Client: My target is a (+)-neomenthol dehydrogenase-like protein from a flowering plant, possibly just one domain: MEEAICRPTSKRIAVVTGANKGIGLEIVKQLASNGVMVLLTARDVKRGTEAVEKLKESGFSDVVFHQLDVADTSSIASLADFIKTQFGKLDILVNNAAILGIIVDLQHLDSSTKESMEQSGA

My starting minibinder is: QAYLYINGKKVLEAESDGFQISRIRFIDDTVFLVAVVDEDDPDRYRRYAFRPDGSRIELDDVPEEYLRLIQ

Here is the predicted structure of the unmutated complex.
């Protein structure tokens, strides 16, 4: 596999949950305006993708969409893997909802702790 | 409940269900300003300041011109 992935950026990397509209979208704009690379996350792929496209048309170039369903542990794991692969770090997490699972999974980026919240057997 | 993590550490946890992070400013790579607001009472809001490493700064130590950017 060719690993000519984008070089790690010196910019800080942020994730914002529920960010395709409203307060979350405004937070994305504010962070991106201050030199932060922002992952705009939303459950709805279409709405999230459209939000990022509009932001790029408005001049916010440091925004990337990633799907996130905070109730879905595989969705959380997918986001964590994406961040690790593409950036190797996560500097800022803005979560306006109670998402215990995403906190645990994203903290795993800095250490290989094996405990997984999904083992609670929902 | 709203949470803010900087460098893998939880630096802010909203006190109750009604509070949300409503504004965030990162000024000149030196100060991270955060405003939270109570959804049930918009006149109830709180401001916090952090260094880029996540350590908290007292608002009295933040230049007033920066504080106006978050309010």
């Amino acid at each position: 596999m060719e690993e000519a992935i984008c070089r790690p950026t010196s910019k800080r990397i942020a994730v914002v949950t529920g960010a395709n509209k409203g307060i979350g979208l405004e937070i994305v704009k504010q962070l991106a305006s201050n030199g932060v690379m922002v992952l705009l996350t939303a459950r709805d792929v279409k709405r999230g993708t459209e939000a990022v496209e509009k932001l790029k048309e408005s001049g916010f170039s440091d925004v990337v969409f990633h799907q996130l369903d905070v109730a879905d542990t595989s969705s959380i794991a997918s986001l964590a893997d994406f961040i690790k692969t593409q950036f190797g770090k996560l500097d800022i997490l803005v979560n306006n909802a109670a998402i215990l699972g995403i906190i645990v999974d994203l903290q795993h980026l800095d250490s290989s702790t094996k405990e997984s919240m999904e083992q609670s057997g929902a | 409940q709203a949470y803010l993590y900087i460098n893998g550490k939880k630096v802010l946890e909203a006190e109750s269900d009604g509070f949300q992070i409503s504004r965030i400013r990162f000024i000149d790579d030196t100060v991270f300003l955060v405003a939270v607001v109570d959804e049930d009472d918009p006149d109830r809001y709180r401001r916090y300041a952090f260094r880029p490493d996540g350590s908290r700064i007292e608002l009295d130590d933040v230049p007033e011109e920066y504080l106006r950017l978050i309010q």

What does the site look like?

Consultant: All structures and binding effects here are computed, not measured. The binder's Y3, Y5 and N7 pair backbone to backbone with target N95, L93 and D91, along a strand. On the binder's third strand, I21 and I24 rest against target I27 and V94, while binder loop residue D29 forms a salt bridge with target R12.

Client: In the first round, is Y3F+G8E a gain or a loss for binding?

Consultant: A predicted wash, so the starting design stays. Binder F3 keeps the backbone bond to target N95 but packs against target L100 and I103 instead. In a binder loop, E8 gains a backbone hydrogen bond to target Q107, which glycine only grazes. The new contacts bring no evident net benefit.

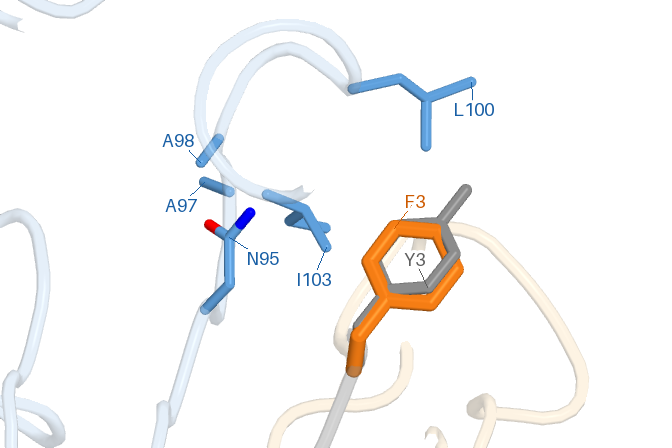
Y3F, with the old side chain gray, the new one orange, and target residues including N95, L100 and I103 blue. Each close-up shows one of several predicted models, with close polar atoms joined by dashes; the text counts only contacts that most of the models share.

Client: After L4F+I21M, does binding go down?

Consultant: Yes, it is predicted to fall. Binder L4 lightly touches the target strand, while I21 packs against target I27 and V94 and makes a backbone hydrogen bond to N96. The variant has no reliable pose, so a poor fit of the new shapes is only a guess.

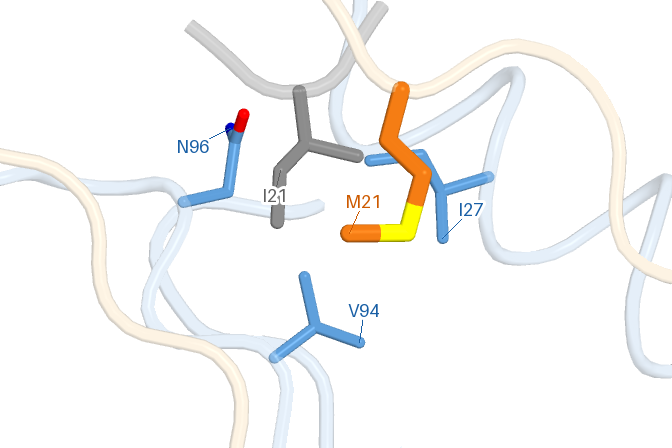
I21M, with target I27, V94 and N96.

Client: How does R23Q+F32I+P52M change affinity?

Consultant: It raises predicted affinity greatly, giving the best design so far. Binder I32 gives up phenylalanine's packing against target L31 and I92, but loop residue M52 now lies against target R12 and I92, where proline only brushes R12. Binder D29 adds a backbone hydrogen bond to that arginine, and position 23 remains marginal. Methionine's flexible reach may help, though no edit is isolated.

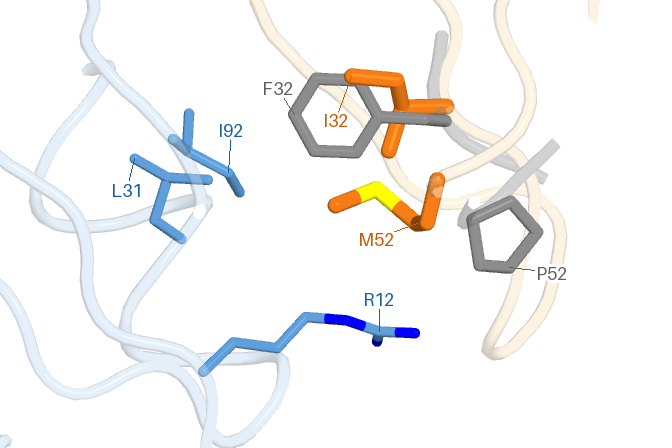
P52M and F32I, with target R12, L31 and I92.

Client: Does L4I+I21N weaken binding?

Consultant: Yes, sharply, in the prediction. Binder L4 and I21 both pack against target V94 in the best design so far, and the variant cannot be placed with confidence. Polar asparagine may suit that hydrophobic spot poorly, but the altered branching at position 4 could also matter.

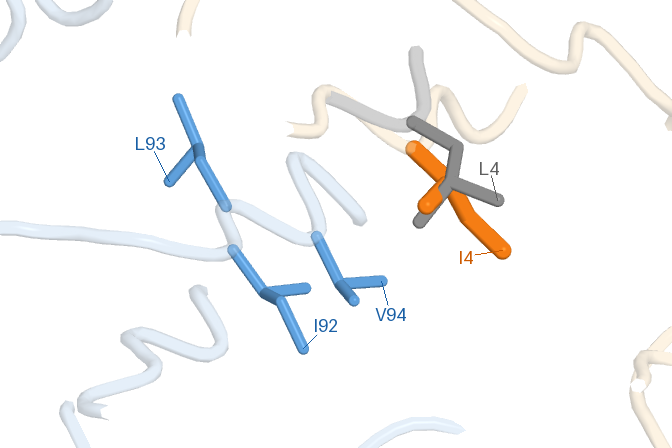
L4I, with target I92, L93 and V94.

Client: I'm deciding whether to order Q1W+L4M+I24S. Does it bind better or worse than the best design so far?

Consultant: Far worse, by the prediction. Before the edits, binder Q1 skims the target, L4 and I24 meet target V94, and I24 also covers target I27. No dependable pose emerges afterward. Serine removes hydrophobic bulk, which is one plausible cause.

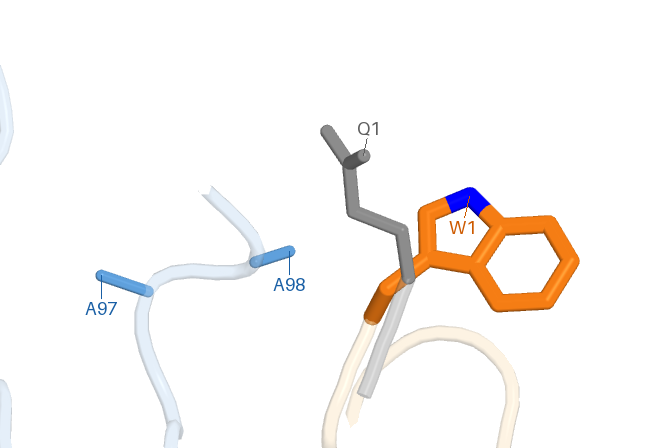
Q1W, with target A97 and A98.

Client: Is Q1F+Q20N+I24V a gain or a loss, in your view?

Consultant: A large predicted loss. Binder V24 keeps the backbone hydrogen bond to target Q30 but packs against target L31 in place of I27 and V94. Binder positions 1 and 20 still make only light contact, and I21 loses its bond to target N96. The shorter valine may bridge the target's helix and strand less well.

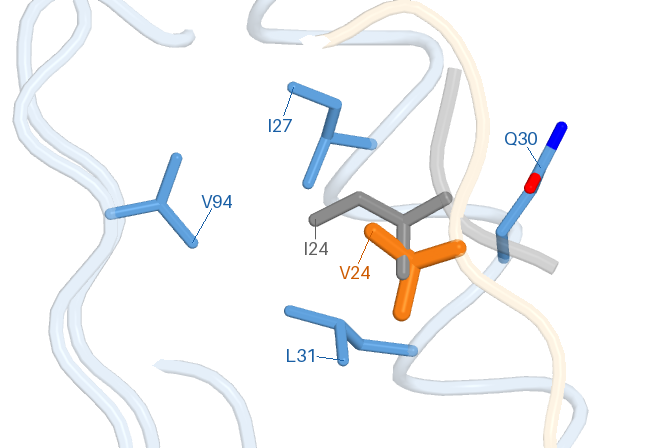
I24V, with target I27, Q30, L31 and V94.

Client: Does binding go down after K10E+E39K?

Consultant: Yes, modelled binding drops. Neither binder position holds a steady target contact before or after. Elsewhere, binder I21 loses its bond to target N96, and binder I24 its packing against target I27. The charge reversals may act indirectly, but the contacts don't show how.

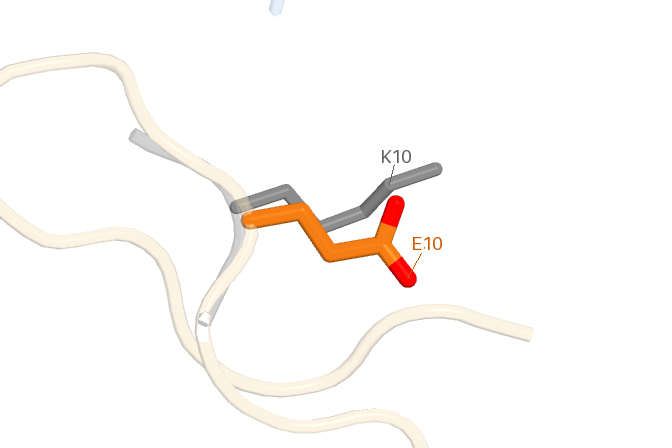
K10E, with no target residue close enough to draw.

Client: What does I21E+S22I do to affinity?

Consultant: It lowers computed affinity greatly. Beforehand, binder I21 sits against target V94, and binder S22 against target I23. The variant's pose is uncertain, but burying a charged glutamate beside valine would probably be costly.

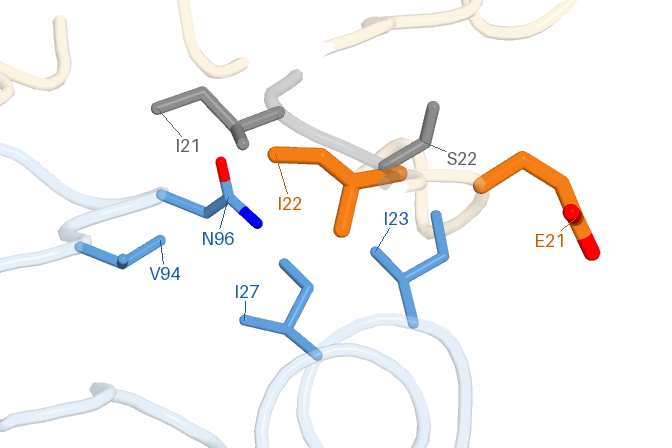
S22I and I21E laid onto the earlier design's pose, with target I23, I27, V94 and N96.

Client: Does A2K+K9R weaken binding?

Consultant: Yes, it is expected to. Binder K2 packs against target N96, which alanine only grazes in this comparison, and binder position 9 has no lasting contact either way. The added contact doesn't explain the loss.

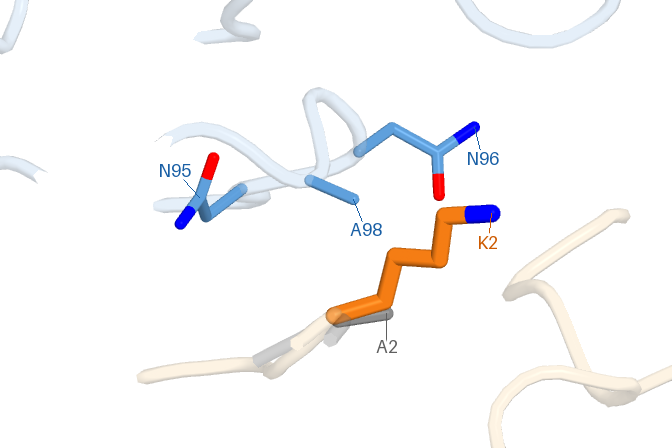
A2K, with target N95, N96 and A98.

Client: If I order Y5M+Q20L, should I expect better or worse binding?

Consultant: Better; predicted binding improves, and this becomes the best design so far. Binder M5 retains the backbone pairing and packing with target L93 and adds target Q107. Binder L20 settles against target I23 and N96, which glutamine merely brushes. Binder Y3 also gains packing against target L93 and a hydrogen bond to N95. Leucine plausibly suits the hydrophobic I23, though either edit could be responsible.

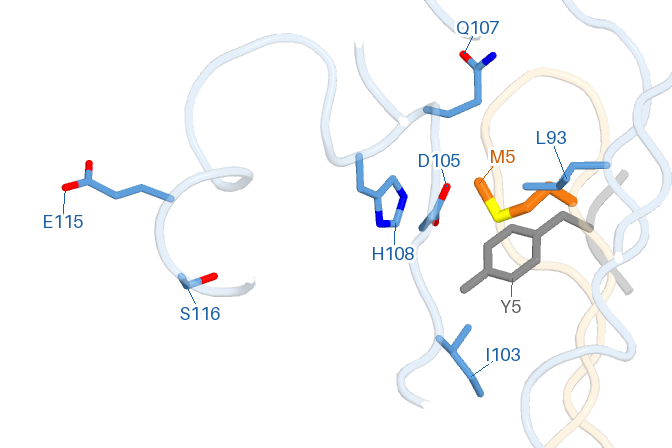
Y5M, with target residues including L93, I103 and Q107.

Client: Would you call Y3Q+K10A+Q23Y a gain or a loss?

Consultant: A loss, as modelled. Binder Q3 keeps the hydrogen bonds to target N95 and packing against I103, but trades target L93 for L100 and loses tyrosine's bond to the target V104 backbone. Binder A10 gains target I103, M5 gains target L90, and position 23 still meets target Q30. Losing the aromatic ring may outweigh the additions.

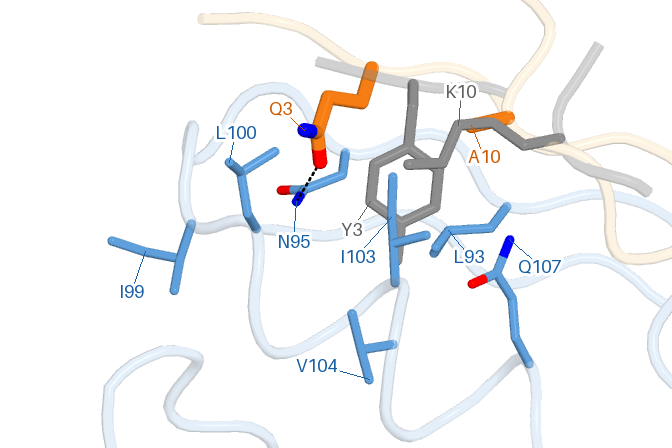
Y3Q and K10A, with target residues including L93, N95, I103 and V104.

Client: After L4V+D29A, does binding fall?

Consultant: Yes, a steep fall is predicted. Binder A29 keeps the backbone hydrogen bond to target R12 but cannot form the salt bridge. Binder V4 grazes only target L93, whereas leucine also reaches I92 and V94. Both the lost charge and the shorter side chain could contribute.

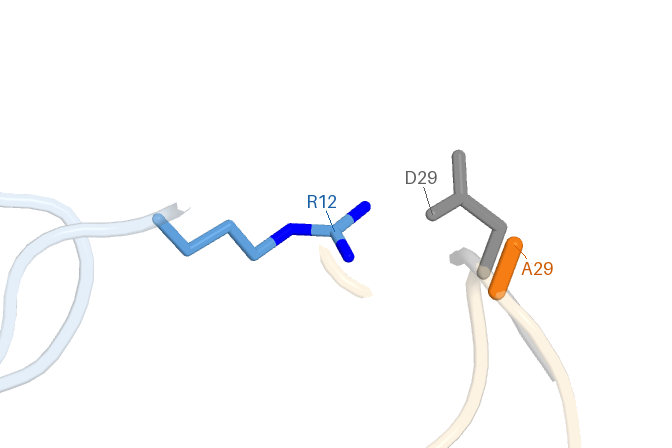
D29A, with target R12.

Client: How does I21L+E39D change affinity?

Consultant: It lowers predicted affinity greatly. Binder L21 only skims the target, losing isoleucine's packing against target V94 and its bond to N96. Binder A2 and Y3 lose some packing too, although M5 gains target I103. Binder position 39 has no steady contact, so I suspect the branching at 21 matters.

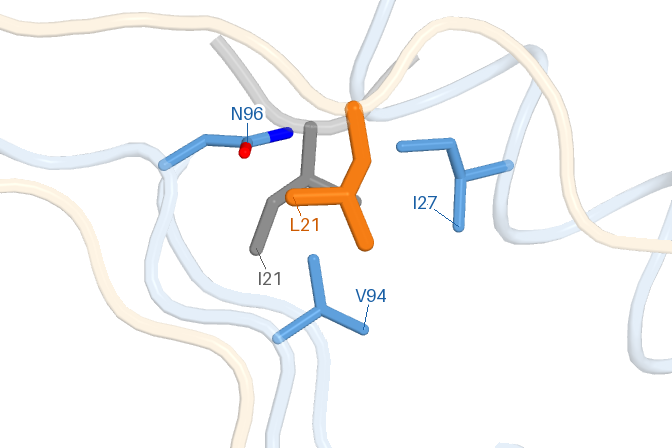
I21L, with target I27, V94 and N96.

Client: Does N7A+D28S weaken binding?

Consultant: No, it strengthens predicted binding and becomes the best design so far. Binder A7 keeps the backbone bond to target D91, which needs no asparagine side chain. Binder position 28 has no stable contact either way, and Q23 stops packing against target Q30. These contacts leave the gain unexplained.

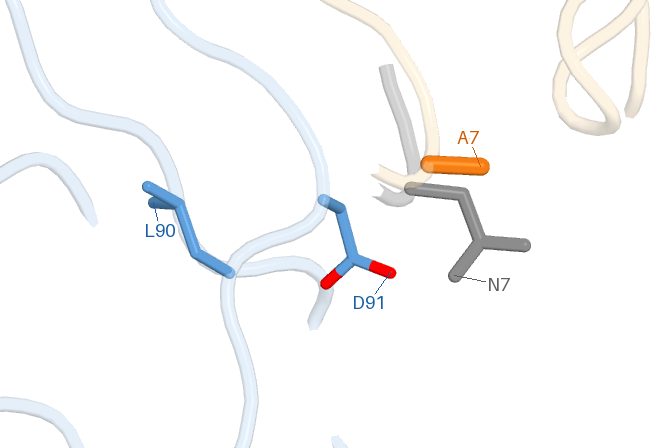
N7A, with target L90 and D91.

Client: I'm considering ordering Y3F+V36A+D40N. Is it better or worse than the best design so far?

Consultant: Neither; computed binding is about the same, so the edits aren't kept. Binder F3 loses a hydrogen bond to target N95 but retains the backbone pairing and the packing against target L93, N95 and I103. Binder positions 36 and 40 stay out of steady contact. The ring seems to matter more than its hydroxyl.

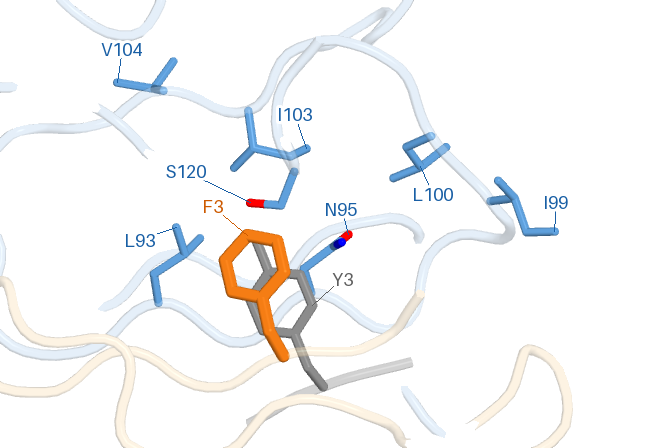
Y3F, with target residues including L93, N95 and I103.

Client: Is T30D+E58P a gain or a loss?

Consultant: Seemingly neither; the prediction is level, and the best design so far stands. Binder D30, like threonine, only brushes target R12, so the added negative charge makes no new salt bridge. Binder loop position 58 has no persistent contact in either form.

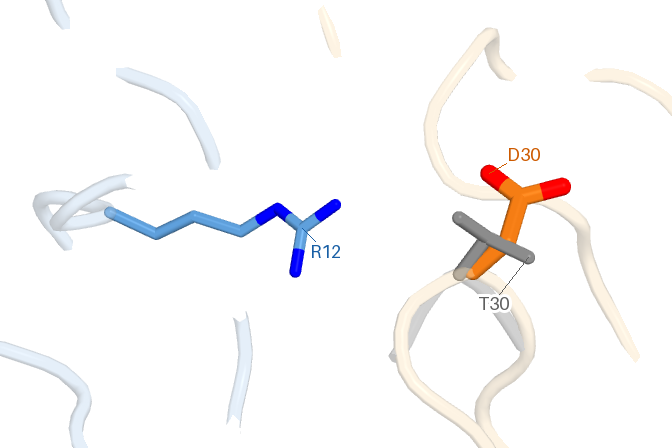
T30D, with target R12 and the old binder laid onto the new pose.

Client: Does binding go down with Q1S+L4Y?

Consultant: Yes, by a large predicted margin. Binder Y4 adds target I92 to leucine's contact with V94, and binder I24 gains target I27, while position 1 stays peripheral. However, binder A2 loses its packing against target N96, and Y3 a hydrogen bond to target N95. The bulky ring may disturb its neighbors.

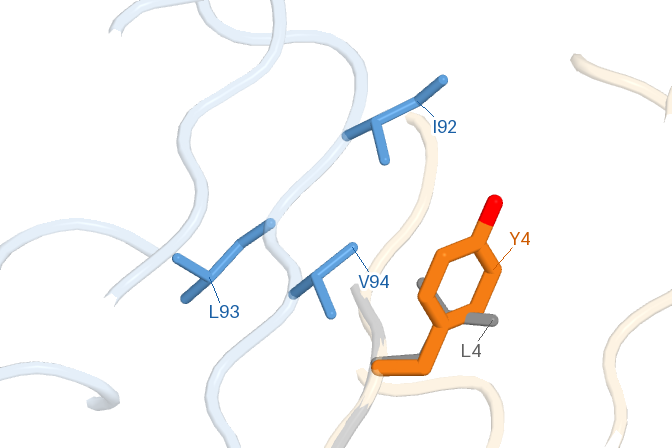
L4Y, with target I92, L93 and V94.

Client: Which design comes out best overall?

Consultant: The one carrying Y5M+N7A+Q20L+R23Q+D28S+F32I+P52M, which has a confidently modelled interface and is predicted to bind far better than the start: QAYLMIAGKKVLEAESDGFLISQIRFISDTVILVAVVDEDDPDRYRRYAFRMDGSRIELDDVPEEYLRLIQ

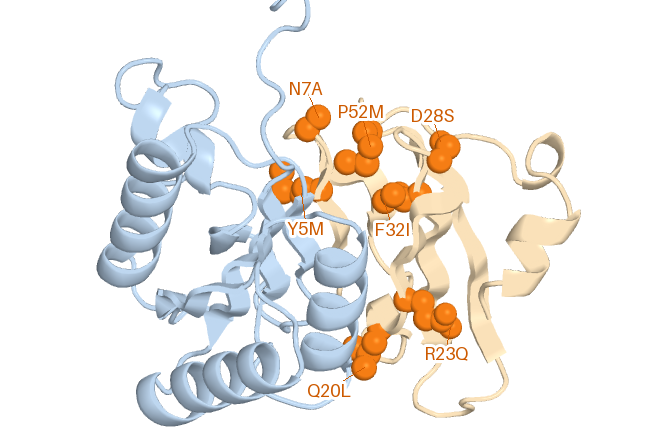
The whole final complex, with the target pale blue, the binder pale orange, and side chains that differ from the start as orange spheres.

Client: What does this target want from a binder?

Consultant: The predictions favor backbone pairing from binder positions 3, 5 and 7 to target N95, L93 and D91, supported by closely fitted hydrophobic side chains. That means an aromatic ring at 3, leucine at 4 and isoleucine at 21 against target V94, and isoleucine at 24 beside target Q30 and L31. Methionine at 5 with leucine at 20 is favored, and alanine suffices at 7. Binder A2 and L20 rest against target N96, and binder F26, never varied, against target N34 and V36. Around target R12, the favored arrangement is aspartate at 29 for the salt bridge and methionine at 52, which also reaches target I92.

They argue against replacing binder L4, I21 or I24, even with similar residues, and against removing the charge at 29. Every round combines edits, so these individual preferences remain inferences. Extra contacts alone are a poor guide, since several variants gain them and still lose predicted affinity.